Side-chain replacements in a minibinder against an AMP-binding protein

The target, a sequence from an Enterobacteriaceae AMP-binding protein: DAVERVARYLRQQGIGRGQVVGIIAEHSAQTVMVIYGILRCGAAFLPLNPALPTTRLYAMCRKAQVAHILYDPAMHELTQALALPASSLLQALATSALARE

The starting binder, 86 residues long: SEEELSEEELEELVWQIEWLFFELQKAAADEESDDEEIEEIFNEIEKAINKISNYKSKLKKAFKMLLKMLKSKGVSKEARKKFLDN

Predicted complex (target, then binder):
């Protein structure tokens, strides 16, 4: 279910095959299911360790041509510094409940 | 009993696992990668997941589910080409 919600959300954002989604989140089963959802929509993921310097994370995102970032709300400020389209992972997890299709 | 990882050790292990999945994605998309390279990455991911302490069973199970899905889709050159398709 979480996998389908994330995949649906990302498709709604125009994210799919050939694109990379960065993920900045704490380690949990939920986060792993979010990663699965990224792959389900046809995209690739890039794990972004928040303990790394922000300049390094920025370079990683540019090199991989990250199109969107999913993040834990606690990482909001760090995510903002990366200057890419971004949504909290909670937002992605909530979307499919409204689109029953 | 299972040996309990410190929080720092667990965090490092999970980053390693996530990075290995990232490397798997790259290898699967590279037409010059051979099946042995892909299988080696799968084996490394499985080994790393098995190091997760059993009290973190939800996390460990989630990684195993992800690995199982990717193994079912990515073991041959023909299946590998479809790995990035939905």
């Amino acid at each position: 279910d979480a996998v389908e919600r994330v995949a649906r959300y990302l498709r709604q954002q125009g994210i799919g095959r050939g694109q990379v989604v960065g993920i900045i989140a704490e380690h949990s089963a939920q986060t792993v299911m979010v990663i699965y959802g990224i792959l389900r929509c046809g995209a690739a993921f890039l794990p972004l360790n928040p303990a790394l310097p922000t300049t390094r994370l920025y370079a990683m995102c540019r090199k991989a041509q990250v199109a969107h970032i999913l993040y834990d709300p606690a990482m909001h400020e760090l995510t903002q510094a990366l200057a890419l389209p971004a949504s909290s992972l909670l937002q992605a997890l909530a979307t499919s409940a409204l689109a029953r299709e | 009993s299972e040996e309990e990882l410190s929080e720092e050790e667990l965090e490092e292990l999970v980053w390693q696992i996530e990075w290995l999945f990232f490397e798997l994605q790259k290898a699967a998309a590279d037409e010059e990668s051979d099946d042995e390279e892909i299988e080696e990455i799968f084996n490394e991911i499985e080994k790393a997941i098995n190091k997760i302490s059993n009290y973190k069973s939800k996390l460990k199970k989630a990684f195993k589910m992800l690995l199982k899905m990717l193994k079912s889709k990515g073991v041959s050159k023909e299946a590998r080409k479809k790995f990035l398709d939905n």

The site had two parts. Binder helix 1 lay along the target's loop residue H27 and a strand running from A44 to P47. Binder helix 3 faced a largely nonpolar target helix bearing A29, V32, Y36 and L39. Every structure and binding effect described here was computed, and none was measured.

Variant 1. W15N and F63Y altered both binder helices. W15 had hydrogen-bonded to target H27 and lain against target P47 through P50, while F63 had touched target V32. On the matter of this pair, predicted binding suffered badly. No reliable pose emerged, so this variant alone could not show which replacement was responsible.

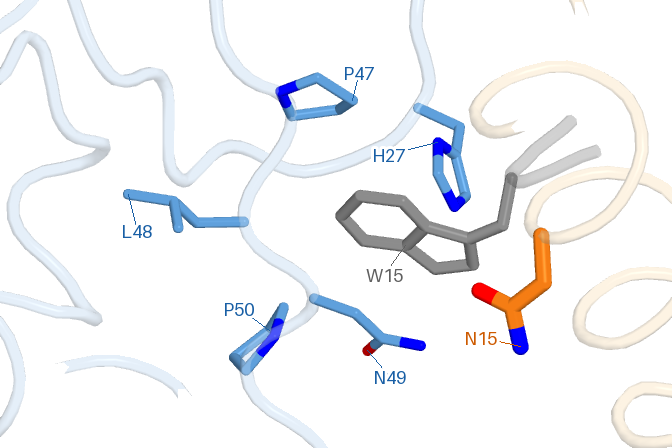
W15N laid onto the earlier pose near target H27 and P47 through P50, with the old side chain gray, the new one orange and target residues blue. Throughout, dashed lines are the polar contacts of just the one model drawn; the text counts only contacts that most of the models share.

Variant 2. The binder received F22Y and A29K. F22 had rested against target L46 and P47, and binder A29 had no lasting contact. Our model suggested that the pair left recognition of the target about the same. Y22 kept those neighbors and K29 only grazed target G18, so the added hydroxyl and charge seemed to contribute little. Neither was kept.

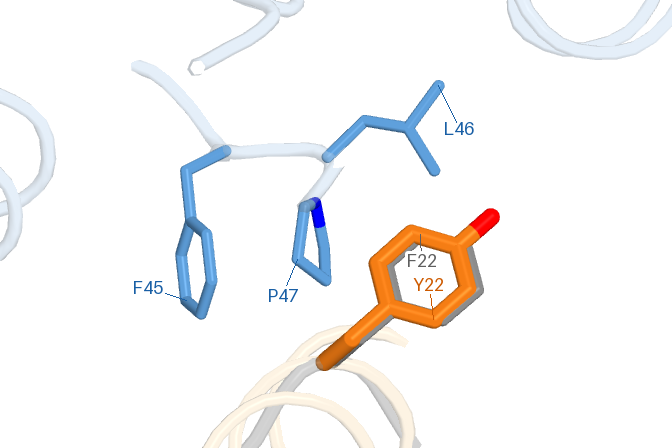
F22Y beside target F45, L46 and P47.

Variant 3. E11L and F63L put leucine where the binder had touched target H27 and V32, respectively. The model said that they weakened the interface. Each leucine kept its predecessor's partner, so the contacts did not explain the decline. Losing either a polar group beside the histidine or aromatic bulk beside the valine may have mattered.

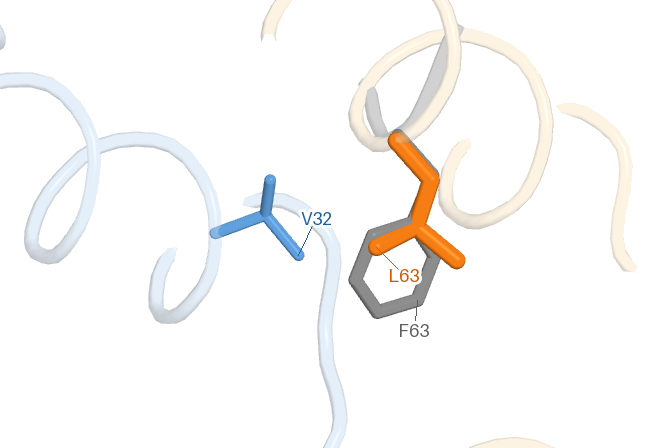
F63L beside target V32.

Variant 4. W19M was combined with F22Y. Both original rings had touched target P47, and F22 had also met target L46. As for predicted binding, it was essentially unaffected. M19 and Y22 preserved these contacts, suggesting that a flexible nonpolar chain could stand in for tryptophan beside the proline. The starting design remained the running best.

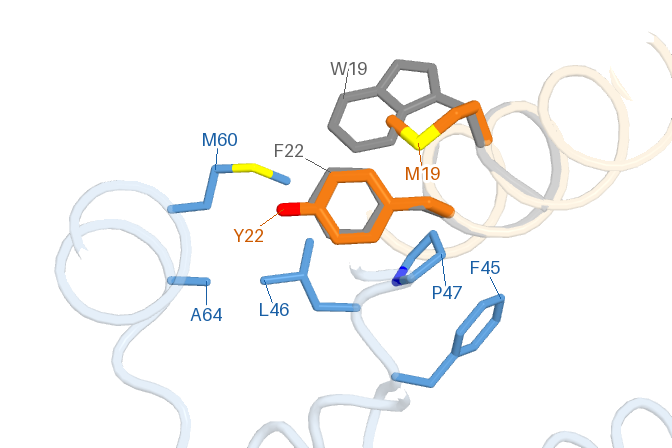
W19M and F22Y with target F45, L46, P47, M60 and A64.

Variant 5. V14Y and W15N changed adjacent binder positions. V14 had touched target H27, while W15 had hydrogen-bonded to it and covered the stretch from P47 to P50. Our model suggested that the pair enhanced recognition, making this the running best. Y14 reached target H27, S28 and V32. N15 gave up the tryptophan's packing but kept the hydrogen bond, and binder E11 gained its own to H27. A ring bridging the target's loop and helix, with polar partners for the histidine, plausibly explained the gain, although neither replacement was tested alone.

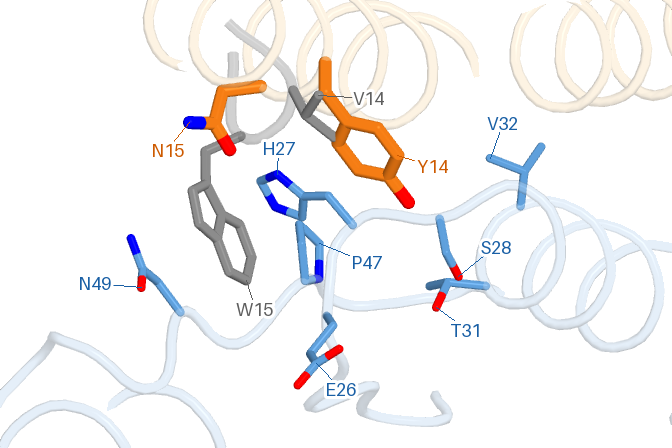
V14Y and W15N with target H27, S28, V32, P47 and nearby residues.

Variant 6. L66M and L70D replaced binder leucines that had met target V32 and Y36, and target L39, respectively. The model said that the interface was greatly weakened, and it found no dependable pose. Placing a carboxylate against leucine is usually costly, which made D70 the likelier cause, though M66 could have contributed.

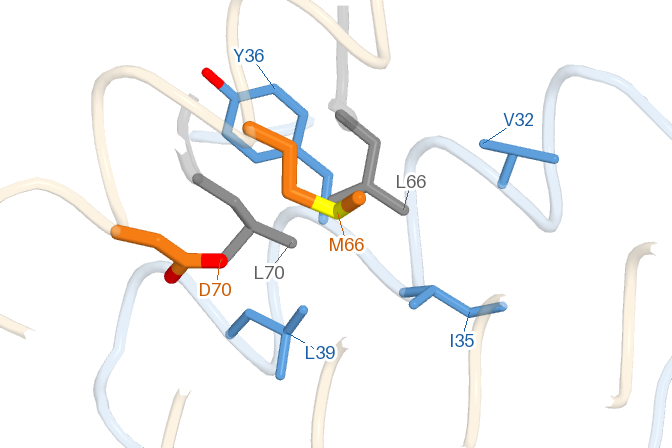
L66M and L70D laid onto the earlier pose near target V32, I35, Y36 and L39.

Variant 7. S76T and N86Q were conservative replacements at binder loop positions without persistent target contacts. Here predicted binding suffered severely. The binder could not be placed with confidence, and the earlier contacts offered no explanation.

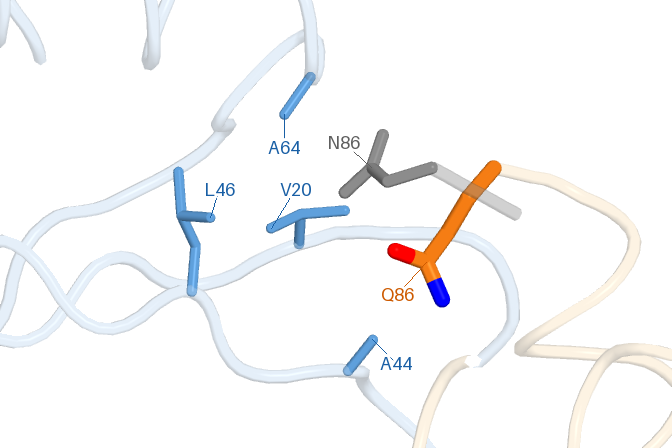
N86Q laid onto the earlier pose near target V20, A44, L46 and A64.

Variant 8. L59F came with L84K. Binder L59 had brushed target S28, A29 and V32, while L84 in helix 4 had no regular partner. Our model suggested that the pair strongly hindered recognition. F59 settled against target H27 and S28, and K84 skimmed target R17. The ring may have crowded the loop, or the lysine may have been unfavorable near another positive charge.

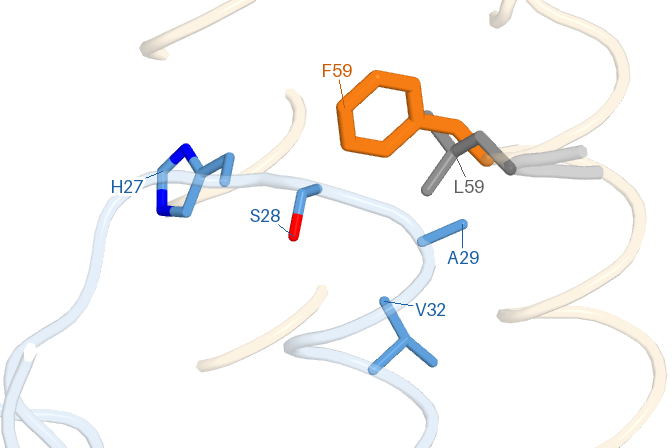
L59F with target H27, S28, A29 and V32.

Variant 9. L59F was next paired with E11D. Binder L59 had lightly met target S28, A29 and V32, and E11 had both touched and hydrogen-bonded to target H27. The model said that the interface became much weaker. The shorter D11 retained only the hydrogen bond, while F59 contacted target H27, S28 and A29. Two poor results with F59 suggested that a ring was unwelcome there, without isolating its effect.

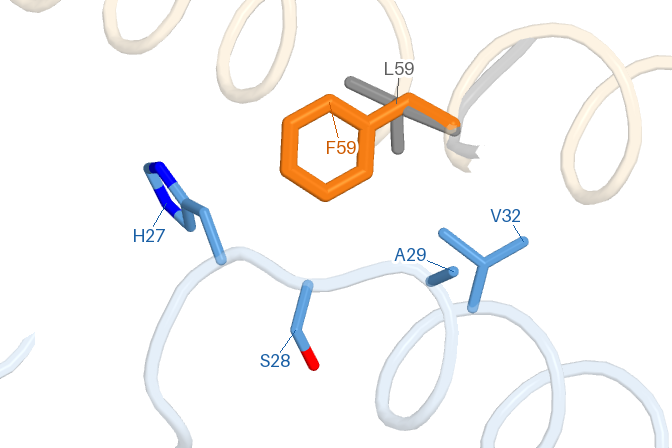
L59F beside target H27, S28, A29 and V32.

Variant 10. The binder took Y14R and L66F. Y14 had spanned target H27, S28 and V32, and L66 had sat against target V32 and Y36. With this pair, predicted binding fell sharply. No trustworthy pose was available, but a charge near the valine or an oversized ring against the target helix could each have disturbed the fit.

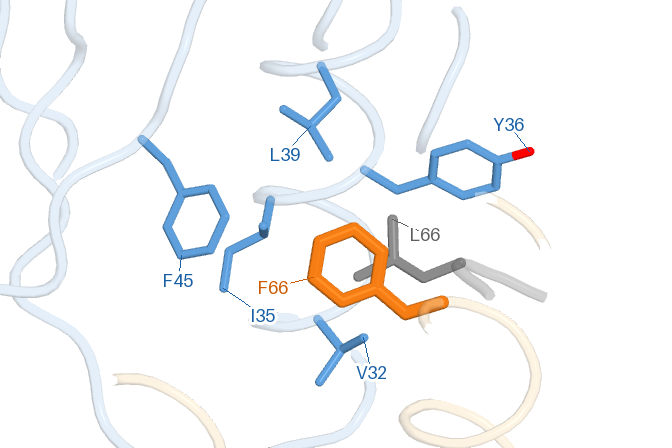
L66F with target V32, I35, Y36, L39 and F45.

Variant 11. Y14I accompanied M65F. Binder Y14 had reached target H27, S28 and V32, while M65 had touched target M33. Our model suggested that these replacements hindered recognition. I14, like the original valine, reached only H27, whereas F65 kept M33 and added target Y36. The shorter reach at position 14 probably cost more than anything the new ring supplied.

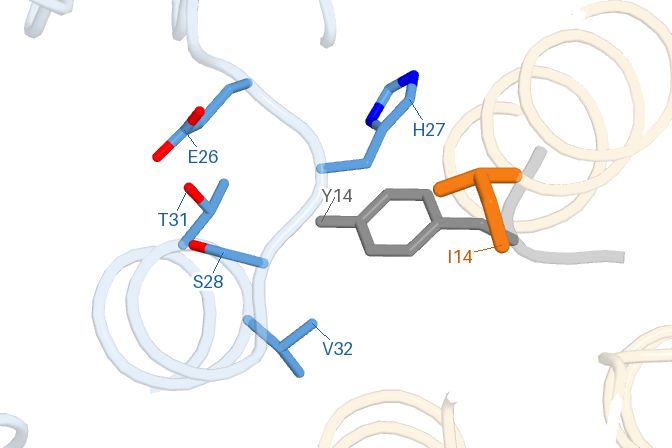
Y14I with target E26, H27, S28, T31 and V32.

Variant 12. A62Y and N86L were made together. Binder A62 had nestled against target A29, V32 and M33, and N86 had been free of stable contacts. The model said that the interface weakened markedly. The pose shifted: Y62 lost target M33, binder Y14 lost target V32, and binder E18 moved from target P47 to H27. New contacts from L86 to target M60 and K63 did not compensate. Tyrosine was probably too large for the alanine's space.

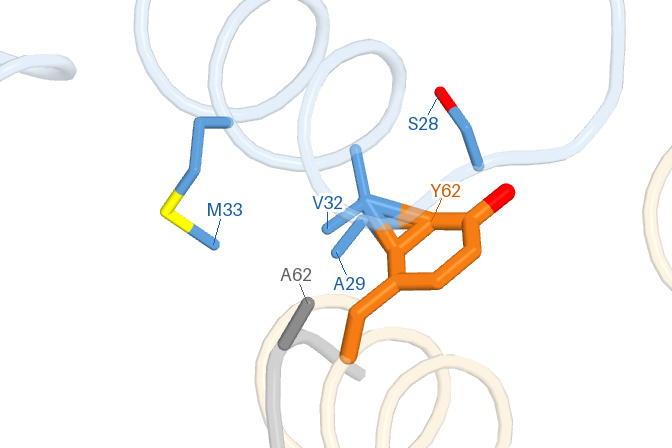
A62Y with target S28, A29, V32 and M33.

Variant 13. A62R and L66F enlarged two binder residues that had shared target V32, with A62 also meeting target A29 and M33, and L66 meeting target Y36. For this combination, predicted binding suffered heavily. The pose was too uncertain to interpret. Both positions had fared poorly with bulky residues before, consistent with limited room between the helices.

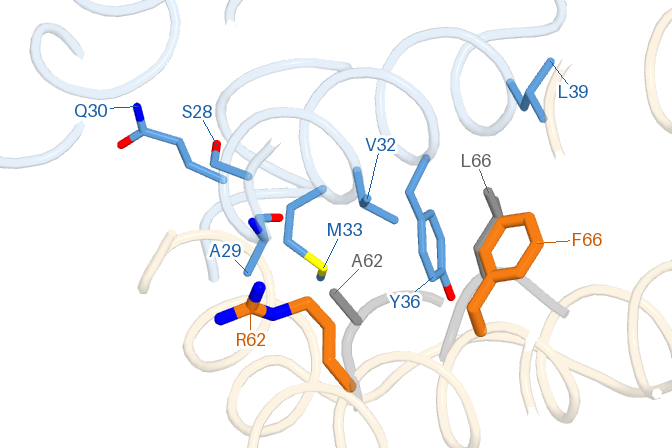
A62R and L66F laid onto the earlier pose near target A29, V32, M33, Y36 and their neighbors.

Variant 14. E18D and M69F replaced binder residues that had touched target P47 and Y36, respectively. Our model suggested that recognition was greatly hindered. Both kept their partners, and D18 added a hydrogen bond to target H27. However, binder E11 lost its packing against H27, and Y14 lost target V32. The added bond, or the larger ring, may have pulled these residues out of place.

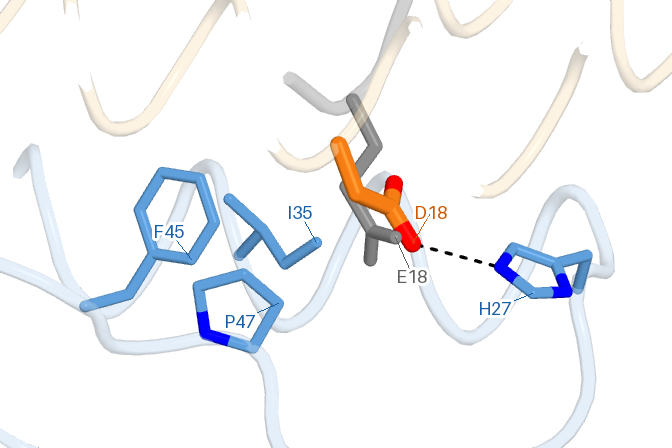
E18D with target H27, I35, F45 and P47.

Variant 15. F63Y and M69Q added polarity where the binder had met target V32 and Y36. The model said that they weakened the interface substantially. The pose moved, neither new residue held a target contact, and binder E11 and Y14 lost their packing against target H27 and V32, respectively. This face of helix 3 apparently needed to stay nonpolar.

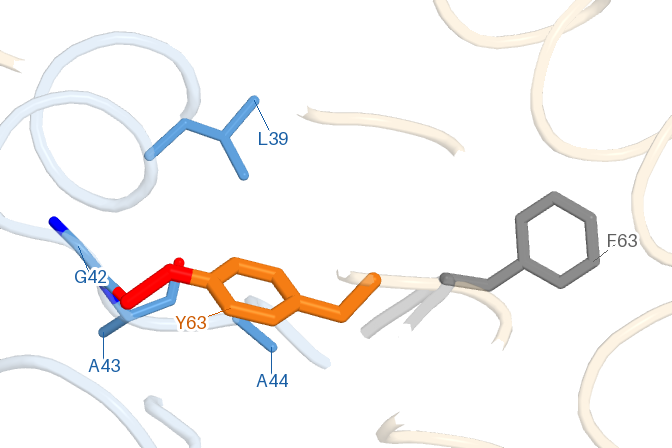
F63Y, with the old binder laid onto the new pose, near target L39, G42, A43 and A44.

Variant 16. E2S was joined by L70F. Binder E2 lay in a loop without a regular partner, and L70 had touched target L39. On the matter of these replacements, predicted binding improved, and both entered the running best. S2 remained uninvolved, while F70 stayed against L39. A broader nonpolar surface over that leucine was the likelier explanation, though removing the charge at position 2 might also have helped.

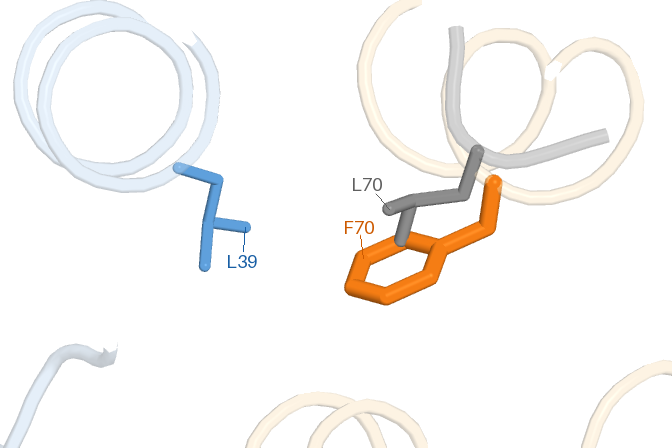
L70F beside target L39.

Variant 17. F22Y and F63Y each added a hydroxyl to a binder ring. F22 had contacted target F45, L46 and P47, and F63 had contacted target V32. Our model suggested that the pair severely hindered recognition. Y22 lost L46, and Y63 left V32, only brushing target Y36. F22Y had been tolerated earlier, whereas every variant carrying F63Y fared badly, implicating a hydroxyl in the nonpolar surroundings of position 63.

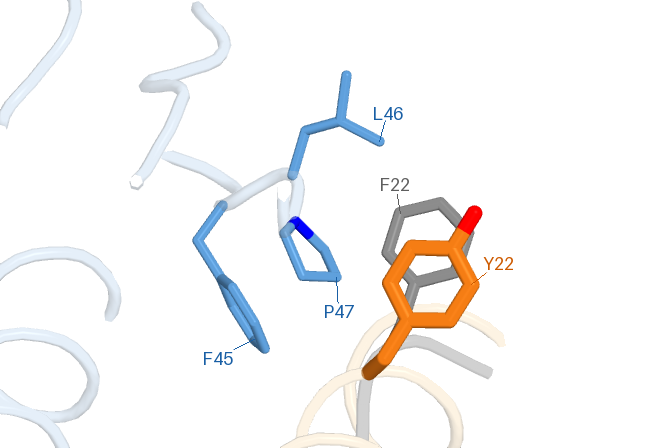
F22Y with target F45, L46 and P47.

The best design overall was variant 16, carrying E2S, V14Y, W15N and L70F. It had a confidently modelled interface and was predicted to bind far better than the start.

Its sequence: SSEELSEEELEELYNQIEWLFFELQKAAADEESDDEEIEEIFNEIEKAINKISNYKSKLKKAFKMLLKMFKSKGVSKEARKKFLDN

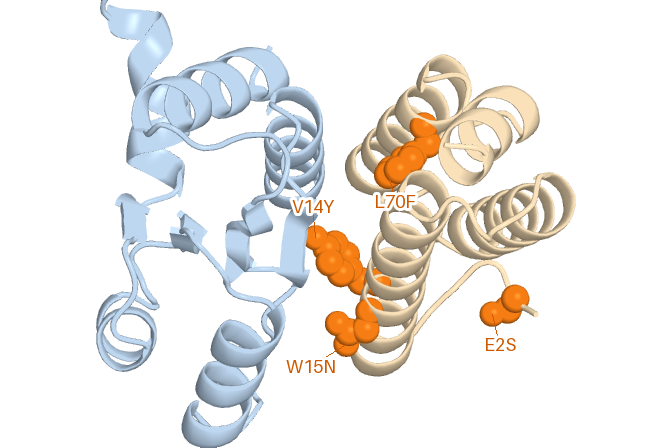
The final complex, with the target pale blue, the binder pale orange and side chains differing from the start as orange spheres.

Around target H27, the predictions favored hydrogen-bonding partners at binder E11 and N15, with Y14 reaching across to target V32. Along the target strand, binder F21 and F22 covered F45 through P47, E18 rested against P47, and Q25 hydrogen-bonded to the F45 backbone. F21 and Q25 were never varied, and position 19 appeared tolerant of methionine.

Against the target helix, the predictions favored nonpolar side chains matched to the space: leucine at binder position 59, alanine at 62, phenylalanine at 63, leucine at 66, methionine at 65 and 69, and phenylalanine at 70 over target L39. They argued against rings at 59, 62 and 66, polar groups at 63, 69 and 70, and shorter side chains at 11, 14 and 18. Because replacements always came in pairs, each single-position preference remained an inference.